# Side chains at the interface of a nanobody and a YlxR protein

The target was a YlxR domain-containing protein from the Terrabacteria group, and the binder was a nanobody (VHH).

Target sequence: MKQKKIPLRKCIASQEMFPKKSLIRIVRTPDNEVLIDPTSKKSGRGAYLCAKEDYIDLAQKRKAIERALKVQVDPVLYDQLREYAKTVIHDE

Starting nanobody: QLQLVESGGGLVQAGGSMRLSCAASGSIEYYVMGWHRQAPGKQRELVAAIFAELTKYDDSVKGRFTISRDNTKNTVYLQMNSLKVEDTAVYYCARSDFLGAPPKYWGQGTQVTVSS

Predicted starting complex, target first:
Amino acid sequence: MKQKKIPLRKCIASQEMFPKKSLIRIVRTPDNEVLIDPTSKKSGRGAYLCAKEDYIDLAQKRKAIERALKVQVDPVLYDQLREYAKTVIHDE
Amino acid sequence: QLQLVESGGGLVQAGGSMRLSCAASGSIEYYVMGWHRQAPGKQRELVAAIFAELTKYDDSVKGRFTISRDNTKNTVYLQMNSLKVEDTAVYYCARSDFLGAPPKYWGQGTQVTVSS
Repeated sequence: MKQKKIPLRKCIASQEMFPKKSLIRIVRTPDNEVLIDPTSKKSGRGAYLCAKEDYIDLAQKRKAIERALKVQVDPVLYDQLREYAKTVIHDE
Repeated sequence: QLQLVESGGGLVQAGGSMRLSCAASGSIEYYVMGWHRQAPGKQRELVAAIFAELTKYDDSVKGRFTISRDNTKNTVYLQMNSLKVEDTAVYYCARSDFLGAPPKYWGQGTQVTVSS
């Protein structure tokens, strides 16, 4: 395909590569806040997670965000990820 | 230190409309922004919250209130329609890291009074 390369990132739950737009970026800011980053532009250490419930469930089971960002994560973050994932468009 | 400043409150007749604004001194884009209210003698309660495209409303205001935001102005809005006397309260803007977490920052509040 002679299209401009679509950015790929590794999903921290499955270790599979996905188009960046199909992933949710979670960021640990320099001030040690752990946030969902809808813009992919927030400064800090980032990790990517596929925006689907099954992958979010797997990430929670394996503590993938905690390991990738080396931080404690409130379980409420995983609930917010499930709700946010519903807004992510996968057919682009 | 993030500052949140509410405006737009006042006196309004039942059935009327009012729009509240909350100006933030920093970015709101990556955070949950919410409106809470505290009626006389009651505990402060969540009215509406917004994160990205997600919105959440208390059942008592669904269909009447709309939360929105403008990330370029770091401003959150609450459009209140079909106001009722029981909507009378001090309304607070708040910022949280995620839904369900207690807010870390609060505004000073704006009074909304709905008269019959």

The site on the target included a strand (E33, V34, L35 and I36), the loop that follows it (D37, P38, T39, K41 and K42), and a helical surface (V76, L77, Q80, E83, Y84 and T87) preceded by the loop residue D74. Residues are numbered sequentially along each chain, so nanobody positions do not follow an antibody numbering scheme.

All structures and effects on binding here are a prediction model's estimates, presumably sensible but never measured. Each design was compared with the reference, meaning the best design up to that point. The first reference was the starting nanobody, which could not be placed on the target with confidence.

## Positions across the three CDR loops

The first design combined E29S in CDR1 with L99Y in CDR3, and it came out behind in the prediction. One change removed a negative charge, while the other exchanged an aliphatic side chain for an aromatic ring with a hydroxyl. Neither this design nor the reference had a reliable pose, so no contact could explain the result, and the effects of the two changes could not be separated.

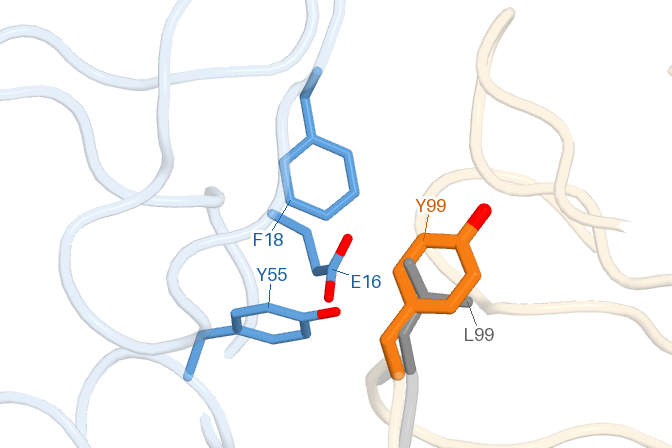
L99Y with target E16, F18 and Y55, the old binder laid onto the new pose, showing the old side chain in gray, the new one in orange and target residues in blue. Dashes in these pictures mark polar contacts in a single prediction; the text follows the consensus of the predictions, so the two can differ.

Y31R, in CDR1, was predicted to weaken binding. Arginine replaced a flat, neutral ring with a flexible, positively charged chain. The nanobody's placement was uncertain with either residue, which left it unclear whether the lost ring or the added charge mattered more. Y31 was retained.

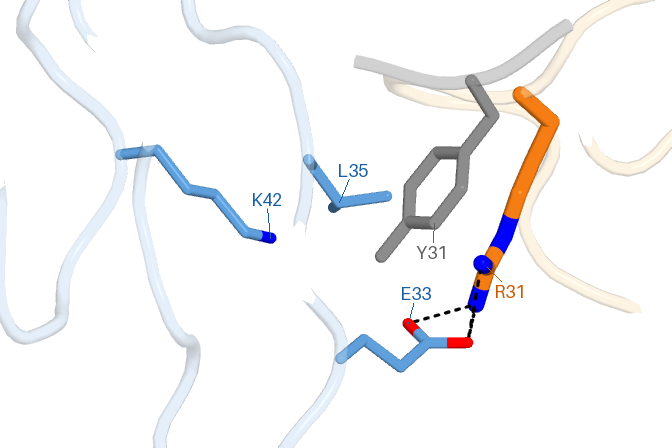
Y31R shown with target residues E33, L35 and K42.

For the CDR2 pair F51W/L54R, the predicted effect was negative. This design enlarged an aromatic side chain and put a charge where a hydrophobic leucine had been. It settled into no dependable pose, and either change or both could have been responsible.

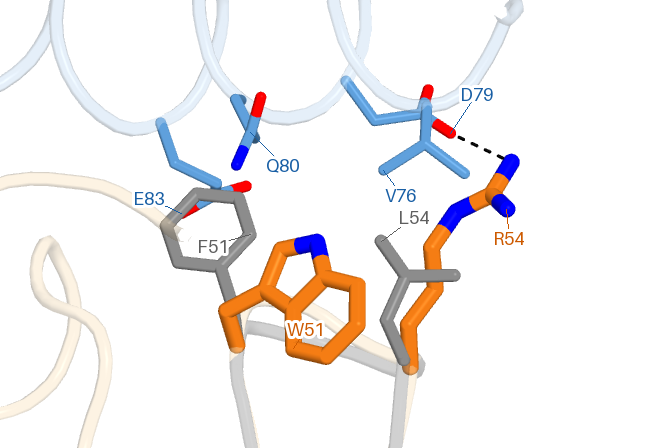
F51W/L54R with target V76, D79, Q80 and E83, the old binder laid onto the new pose.

Y30G/F51W joined the same tryptophan to a glycine in CDR1 and was expected to reduce affinity. Glycine removes the side chain altogether and gives the backbone more freedom, which can make a loop more costly to order on binding. That was only a possibility here, since there were no trustworthy contacts to inspect and the tryptophan had again arrived with a second change.

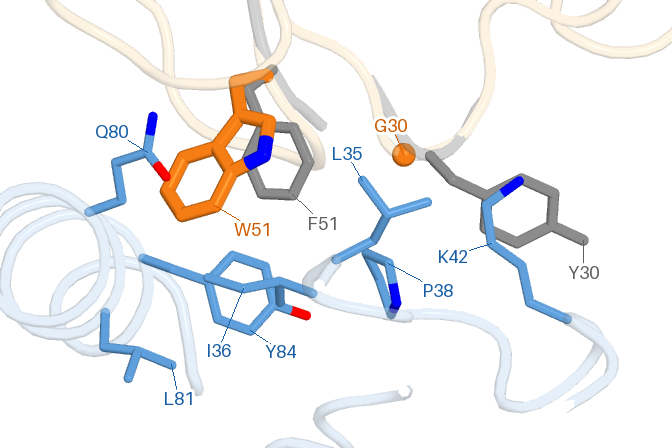
Y30G/F51W shown with target L35, I36, P38, K42, Q80, L81 and Y84.

F51Y, made alone, was predicted to be deleterious. Tyrosine differs from phenylalanine only by a hydroxyl, so this CDR2 position appeared sensitive even to a small polar addition. The pose remained unresolved and offered no structural explanation.

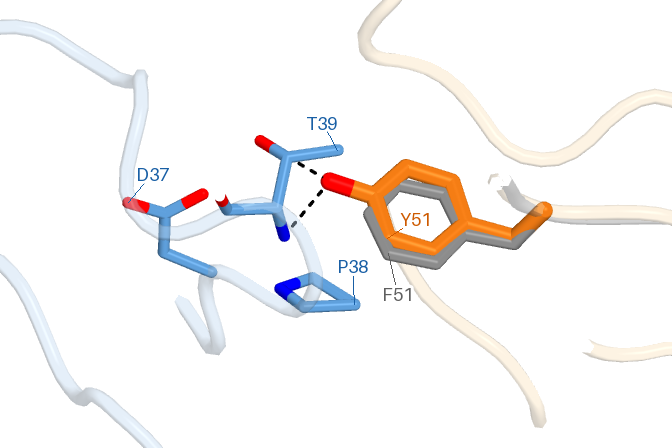
F51Y with target D37, P38 and T39, the old binder laid onto the new pose.

With F51L, the nanobody came out behind in the prediction. Leucine kept the position hydrophobic but gave up the ring. Although the placement was still uncertain, the tyrosine and leucine results together suggested that neither aromatic character nor hydrophobicity alone could stand in for phenylalanine. The starting nanobody remained the reference.

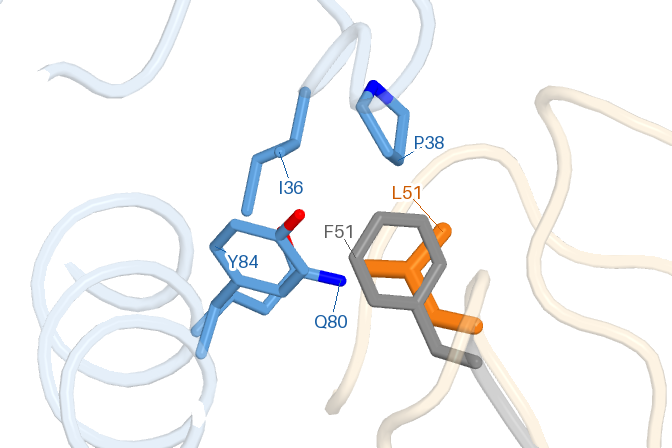
F51L shown with target I36, P38, Q80 and Y84.

## CDR3, CDR2 and the target helix

A101L, in CDR3, was predicted to strengthen binding greatly. The nanobody now took up a well-defined pose, in which L101 rested against target V76 near the beginning of the helix. Leucine reaches farther than alanine and offers a branched, nonpolar surface that suits a valine, so it plausibly helped to anchor the loop. Because this was the only change, the gain could be assigned to it, and the design became the reference.

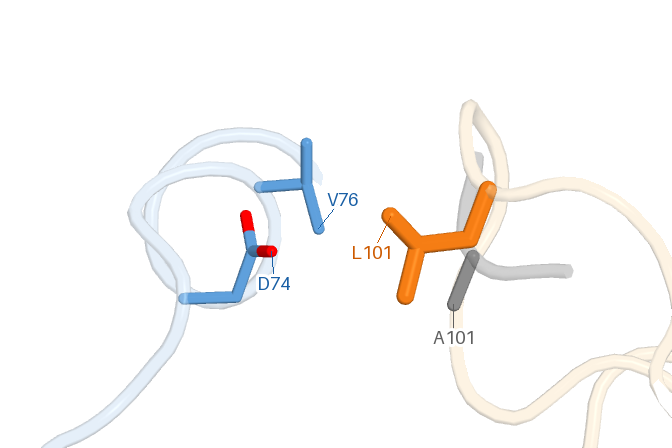
A101L shown with target D74 and V76.

F98M/L101Y altered two CDR3 residues, and its predicted effect was strongly negative. In the reference, F98 lay against target V76, L77 and Q80, with L101 also touching V76. After the changes, the nanobody could no longer be placed reliably. Flexible methionine may have been a poor substitute for the rigid ring, or tyrosine may have fitted badly beside the valine, but this design could not distinguish the two.

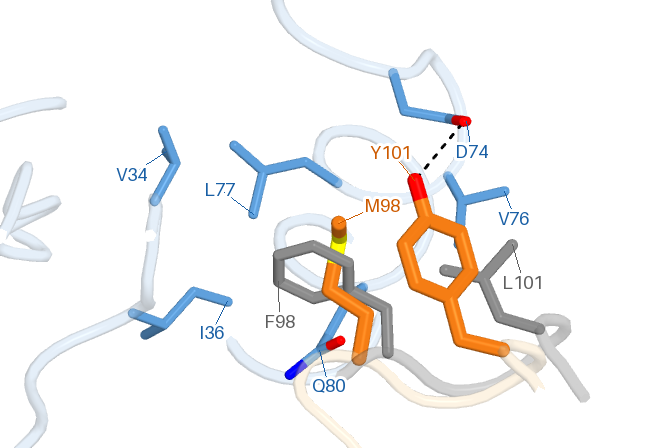
F98M/L101Y shown with target V34, I36, D74, V76, L77 and Q80.

A52R/L101R put arginines into CDR2 and CDR3 and was expected to reduce affinity sharply. The small A52 had been tucked against target P38 and Y84, and L101 had covered V76. Both were largely nonpolar contacts, where a long, charged side chain would probably be hard to accommodate. The defined pose was lost, though neither arginine could be blamed individually, and A52 and L101 stayed in the reference.

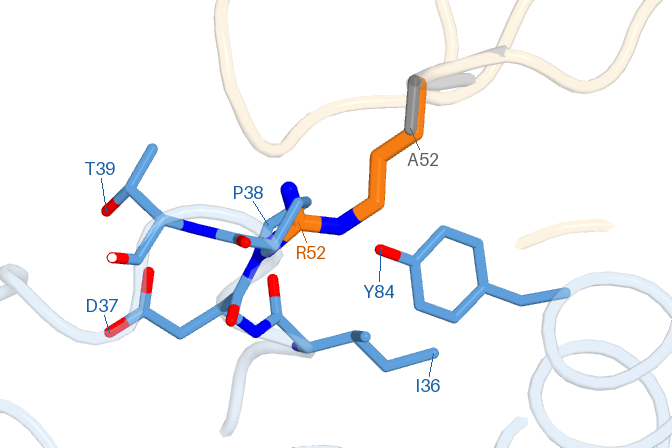
A52R with target I36, D37, P38, T39 and Y84, the variant laid onto the earlier design's pose.

The CDR3 change L99F was predicted to be beneficial. L99 had made a backbone hydrogen bond with target Q80, and F99 preserved that bond while also packing against the glutamine. Although glutamine is polar, its methylene groups and flat amide offer a surface on which a ring can lie.

Elsewhere, nanobody K56 gained a salt bridge to target E83, and nanobody A52 lost touch with target P38. The benefit may therefore have come from a small adjustment of the interface as well as from the ring itself. L99F was carried forward with A101L.

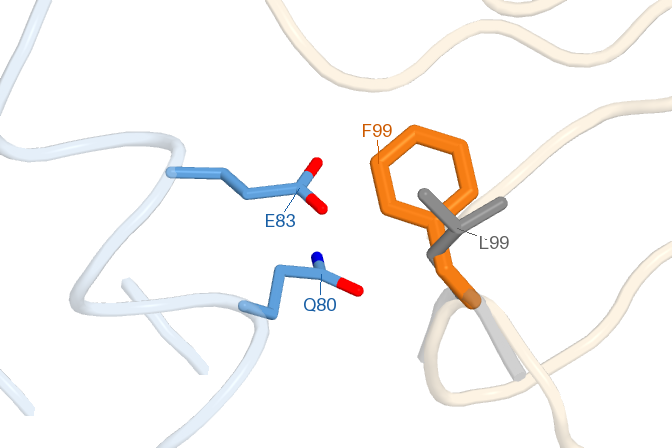
L99F shown with target Q80 and E83.

## Aromatic side chains in CDR1 and CDR2

F51V came out far behind in the prediction. In the reference, this CDR2 phenylalanine touched target I36 on the strand, P38 in the loop, and Q80 and Y84 on the helix, thereby spanning the parts of the site. With valine, no dependable pose remained. A short side chain that branches close to the backbone probably could not fill the same space, a reading consistent with the earlier preference for phenylalanine here.

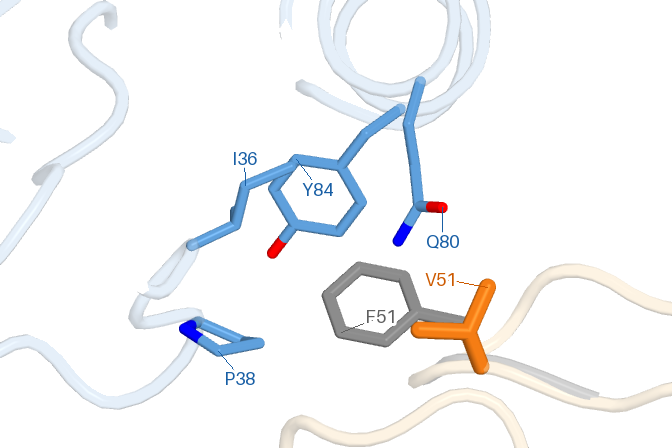
F51V with target I36, P38, Q80 and Y84, the variant laid onto the earlier design's pose.

Y30F removed a hydroxyl from CDR1 and was predicted to weaken binding substantially. Y30 had lain against target L35, D37, P38 and K42, and F30 kept these contacts except the one with L35. The hydroxyl may have suited the charged surroundings of D37 and K42, but no hydrogen bond from it was seen in the reference. The modest difference in contacts did not fully explain so large a penalty.

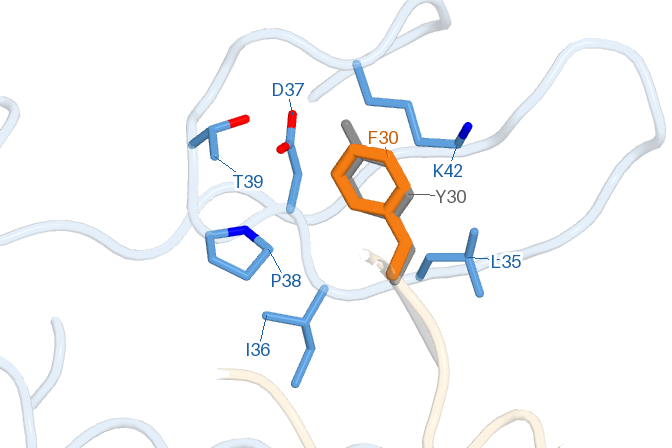
Y30F shown with target L35, I36, D37, P38, T39 and K42.

At the neighboring position, Y31M was predicted to be highly deleterious. Y31 had formed a hydrogen bond to target E33 while resting against both E33 and L35, and the methionine design had no reliable placement. Tyrosine seemed well matched to this stretch of strand, offering a ring for the leucine and a hydrogen bond donor for the glutamate, whereas the methionine side chain offers neither. The reference kept Y30, Y31 and F51.

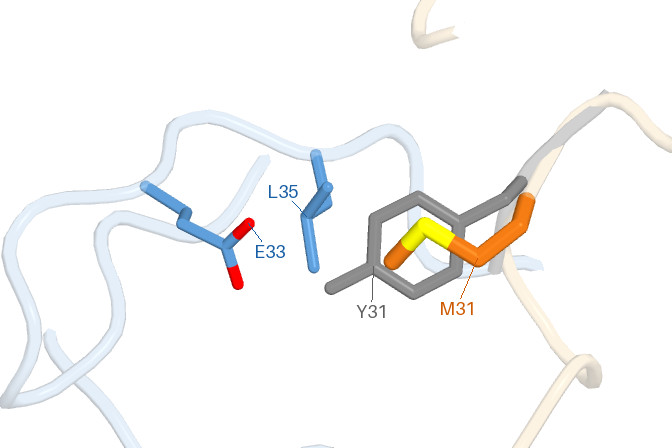
Y31M with target E33 and L35, the variant laid onto the earlier design's pose.

## The CDR2 turn and the base of CDR3

A52Y/D97Q, with one change in CDR2 and one in CDR3, was expected to enhance affinity. Nanobody D97 had sat close to target E33, bringing two negative charges together. Neutral Q97 removed that pairing and formed a hydrogen bond to the backbone of target V34. At position 52, alanine's contact with target Y84 gave way to a tyrosine contact with P38.

The design also gave up contacts between nanobody Y30 and target P38 and between nanobody L54 and target T87. Relief of charge repulsion, together with the new hydrogen bond, was a plausible source of the gain, but neither change was tested alone. Both entered the reference.

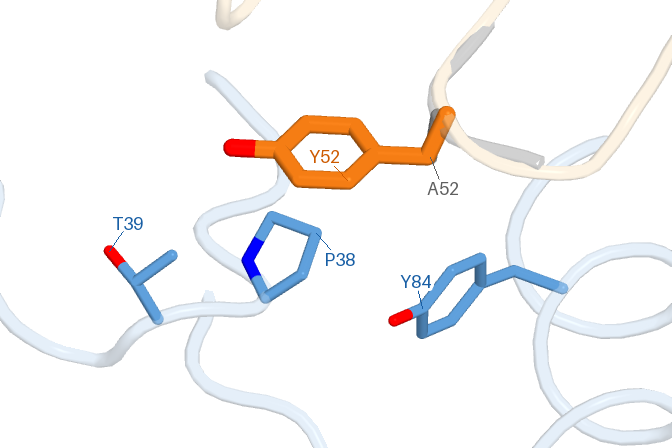
A52Y shown with target P38, T39 and Y84.

E53R reversed a charge in CDR2 and was predicted to be neutral. E53 had only grazed target Y84 and T87. R53 formed hydrogen bonds to both, including to the backbone of T87, and also leaned against that threonine. These additions brought no clear advantage, perhaps because ordering a flexible arginine and displacing water cost about as much as the bonds returned. The change was not carried forward.

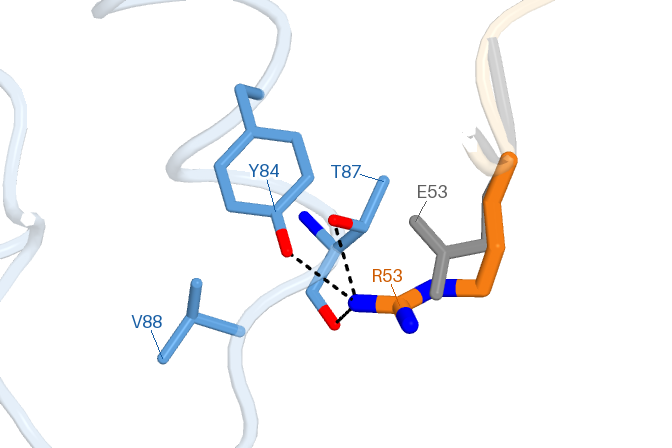
E53R shown with target Y84, T87 and V88.

Y52V came out about level with the reference in the prediction. Where Y52 had touched target P38, V52 touched both P38 and Y84. Nanobody Y30 also regained its contact with P38 and added packing and a hydrogen bond with target T39, while nanobody F51 lost contact with P38. The loops appeared able to share this surface in more than one way, so a large ring was apparently not essential at position 52. The reference nevertheless kept Y52.

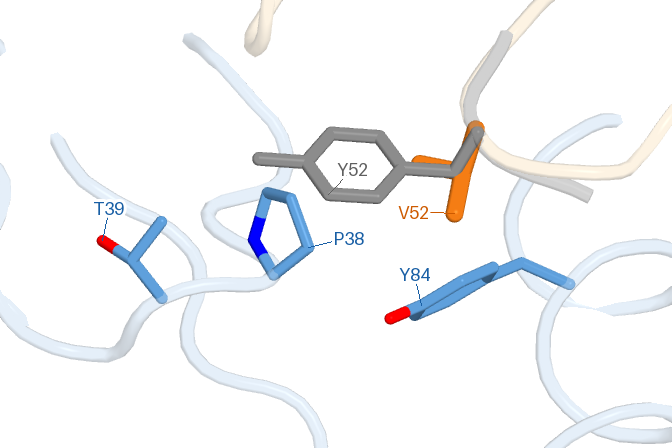
Y52V shown with target P38, T39 and Y84.

## Between the target strand and helix

For Y31N/F98Y, in CDR1 and CDR3, the predicted effect was negative. The shorter N31 lost tyrosine's hydrogen bond and packing with target E33 and only brushed L35. Y98 preserved the contacts with target V76, L77 and Q80 and added a hydrogen bond to the backbone of V34, but it no longer touched I36.

Nearby, nanobody L54 regained contact with target T87, and nanobody F51 lost contact with target Q80. A cost at position 31 would agree with the arginine and methionine results, but the separate effect of F98Y remained unknown. Neither change was kept.

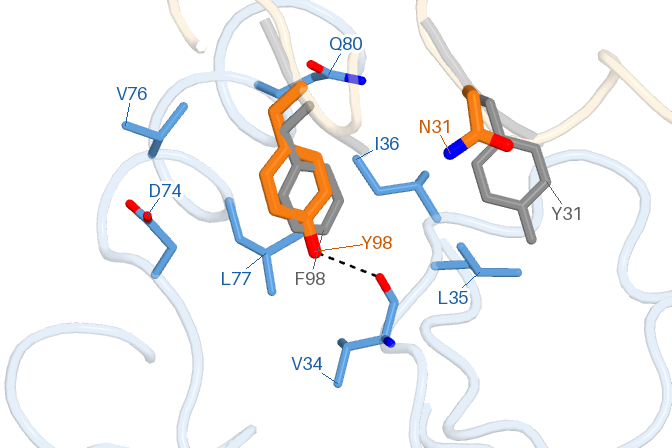
Y31N/F98Y shown with target V34, L35, I36, D74, V76, L77 and Q80.

The CDR3 pair Q97S/F99L was predicted to weaken binding greatly. S97 lacked glutamine's hydrogen bond to the backbone of target V34 and made only glancing contact with E33 and Q80, presumably because serine is too short. L99 retained the backbone hydrogen bond with Q80 but lost the packing supplied by the ring.

In CDR2, Y52 gained a hydrogen bond to the backbone of target I36 and L54 touched T87, while F51 parted from P38. Since F99L undid an earlier favorable change, it probably contributed to the loss, although its share could not be separated from that of Q97S. The reference was unchanged.

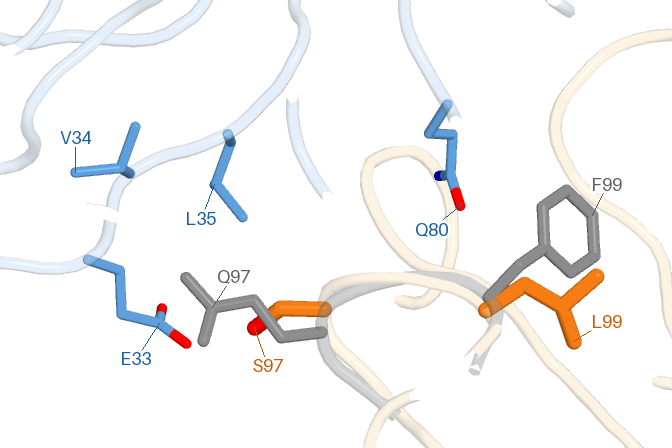
Q97S/F99L shown with target E33, V34, L35 and Q80.

F51L, this time made in a reference with a defined pose, was expected to reduce affinity severely. F51 had reached target I36, P38, Q80 and Y84, whereas L51 touched only Q80. Nanobody F98 also lost contact with target V76, and a new hydrogen bond from nanobody Y52 to the backbone of target I36 did not compensate. Leucine thus ranked below phenylalanine in both backgrounds, probably because it lacked the breadth to bridge the strand, loop and helix.

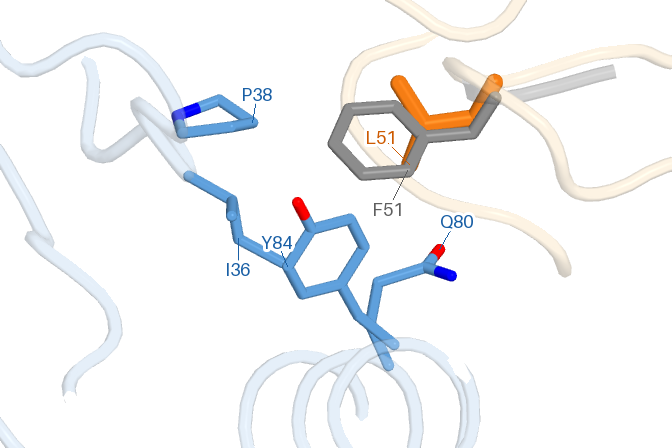
F51L shown with target residues I36, P38, Q80 and Y84.

## The interface as a whole

The best design of the series carried A52Y/D97Q/L99F/A101L. It came out far ahead of the starting nanobody in the prediction, and its interface was modelled with confidence.

Final nanobody: QLQLVESGGGLVQAGGSMRLSCAASGSIEYYVMGWHRQAPGKQRELVAAIFYELTKYDDSVKGRFTISRDNTKNTVYLQMNSLKVEDTAVYYCARSQFFGLPPKYWGQGTQVTVSS

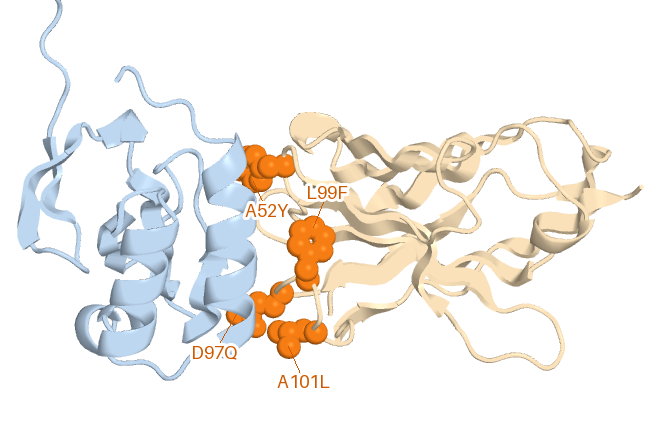
The whole final complex, with the target in pale blue, the nanobody in pale orange and the side chains that differ from the start as orange spheres.

Against this target, the predictions favored aromatic side chains that connect the strand to the helix. Nanobody F51 spanned target I36, P38, Q80 and Y84, and tyrosine, leucine and valine each ranked lower there, as did both designs containing tryptophan. Nanobody F98 linked target I36 with V76, L77 and Q80, although its replacements were tested only alongside other changes. In CDR1, the predictions favored tyrosine at both 30 and 31, the first lying against target L35, D37 and K42, and the second covering L35 and hydrogen bonding to E33.

Along the helix, the preference was for nonpolar side chains large enough to make contact: leucine at 101 against target V76, and phenylalanine at 99 against Q80. Nanobody L54 added packing with target E83 and Y84. At 97, the favored design had a neutral glutamine long enough to reach the backbone of target V34. There was more latitude at 52, where tyrosine and valine fared alike, and at 53, which accepted either charge.

The predictions argued against shrinking or removing the rings at 30, 31 and 51, and against dropping the hydroxyl of Y30. More tentatively, because the evidence came from paired changes, they disfavored an acidic residue at 97 beside target E33 and arginine at the packing positions 52, 54 and 101. Extra hydrogen bonds did not by themselves improve predicted binding, and the favored designs were those that kept the aromatic and hydrophobic contacts in place.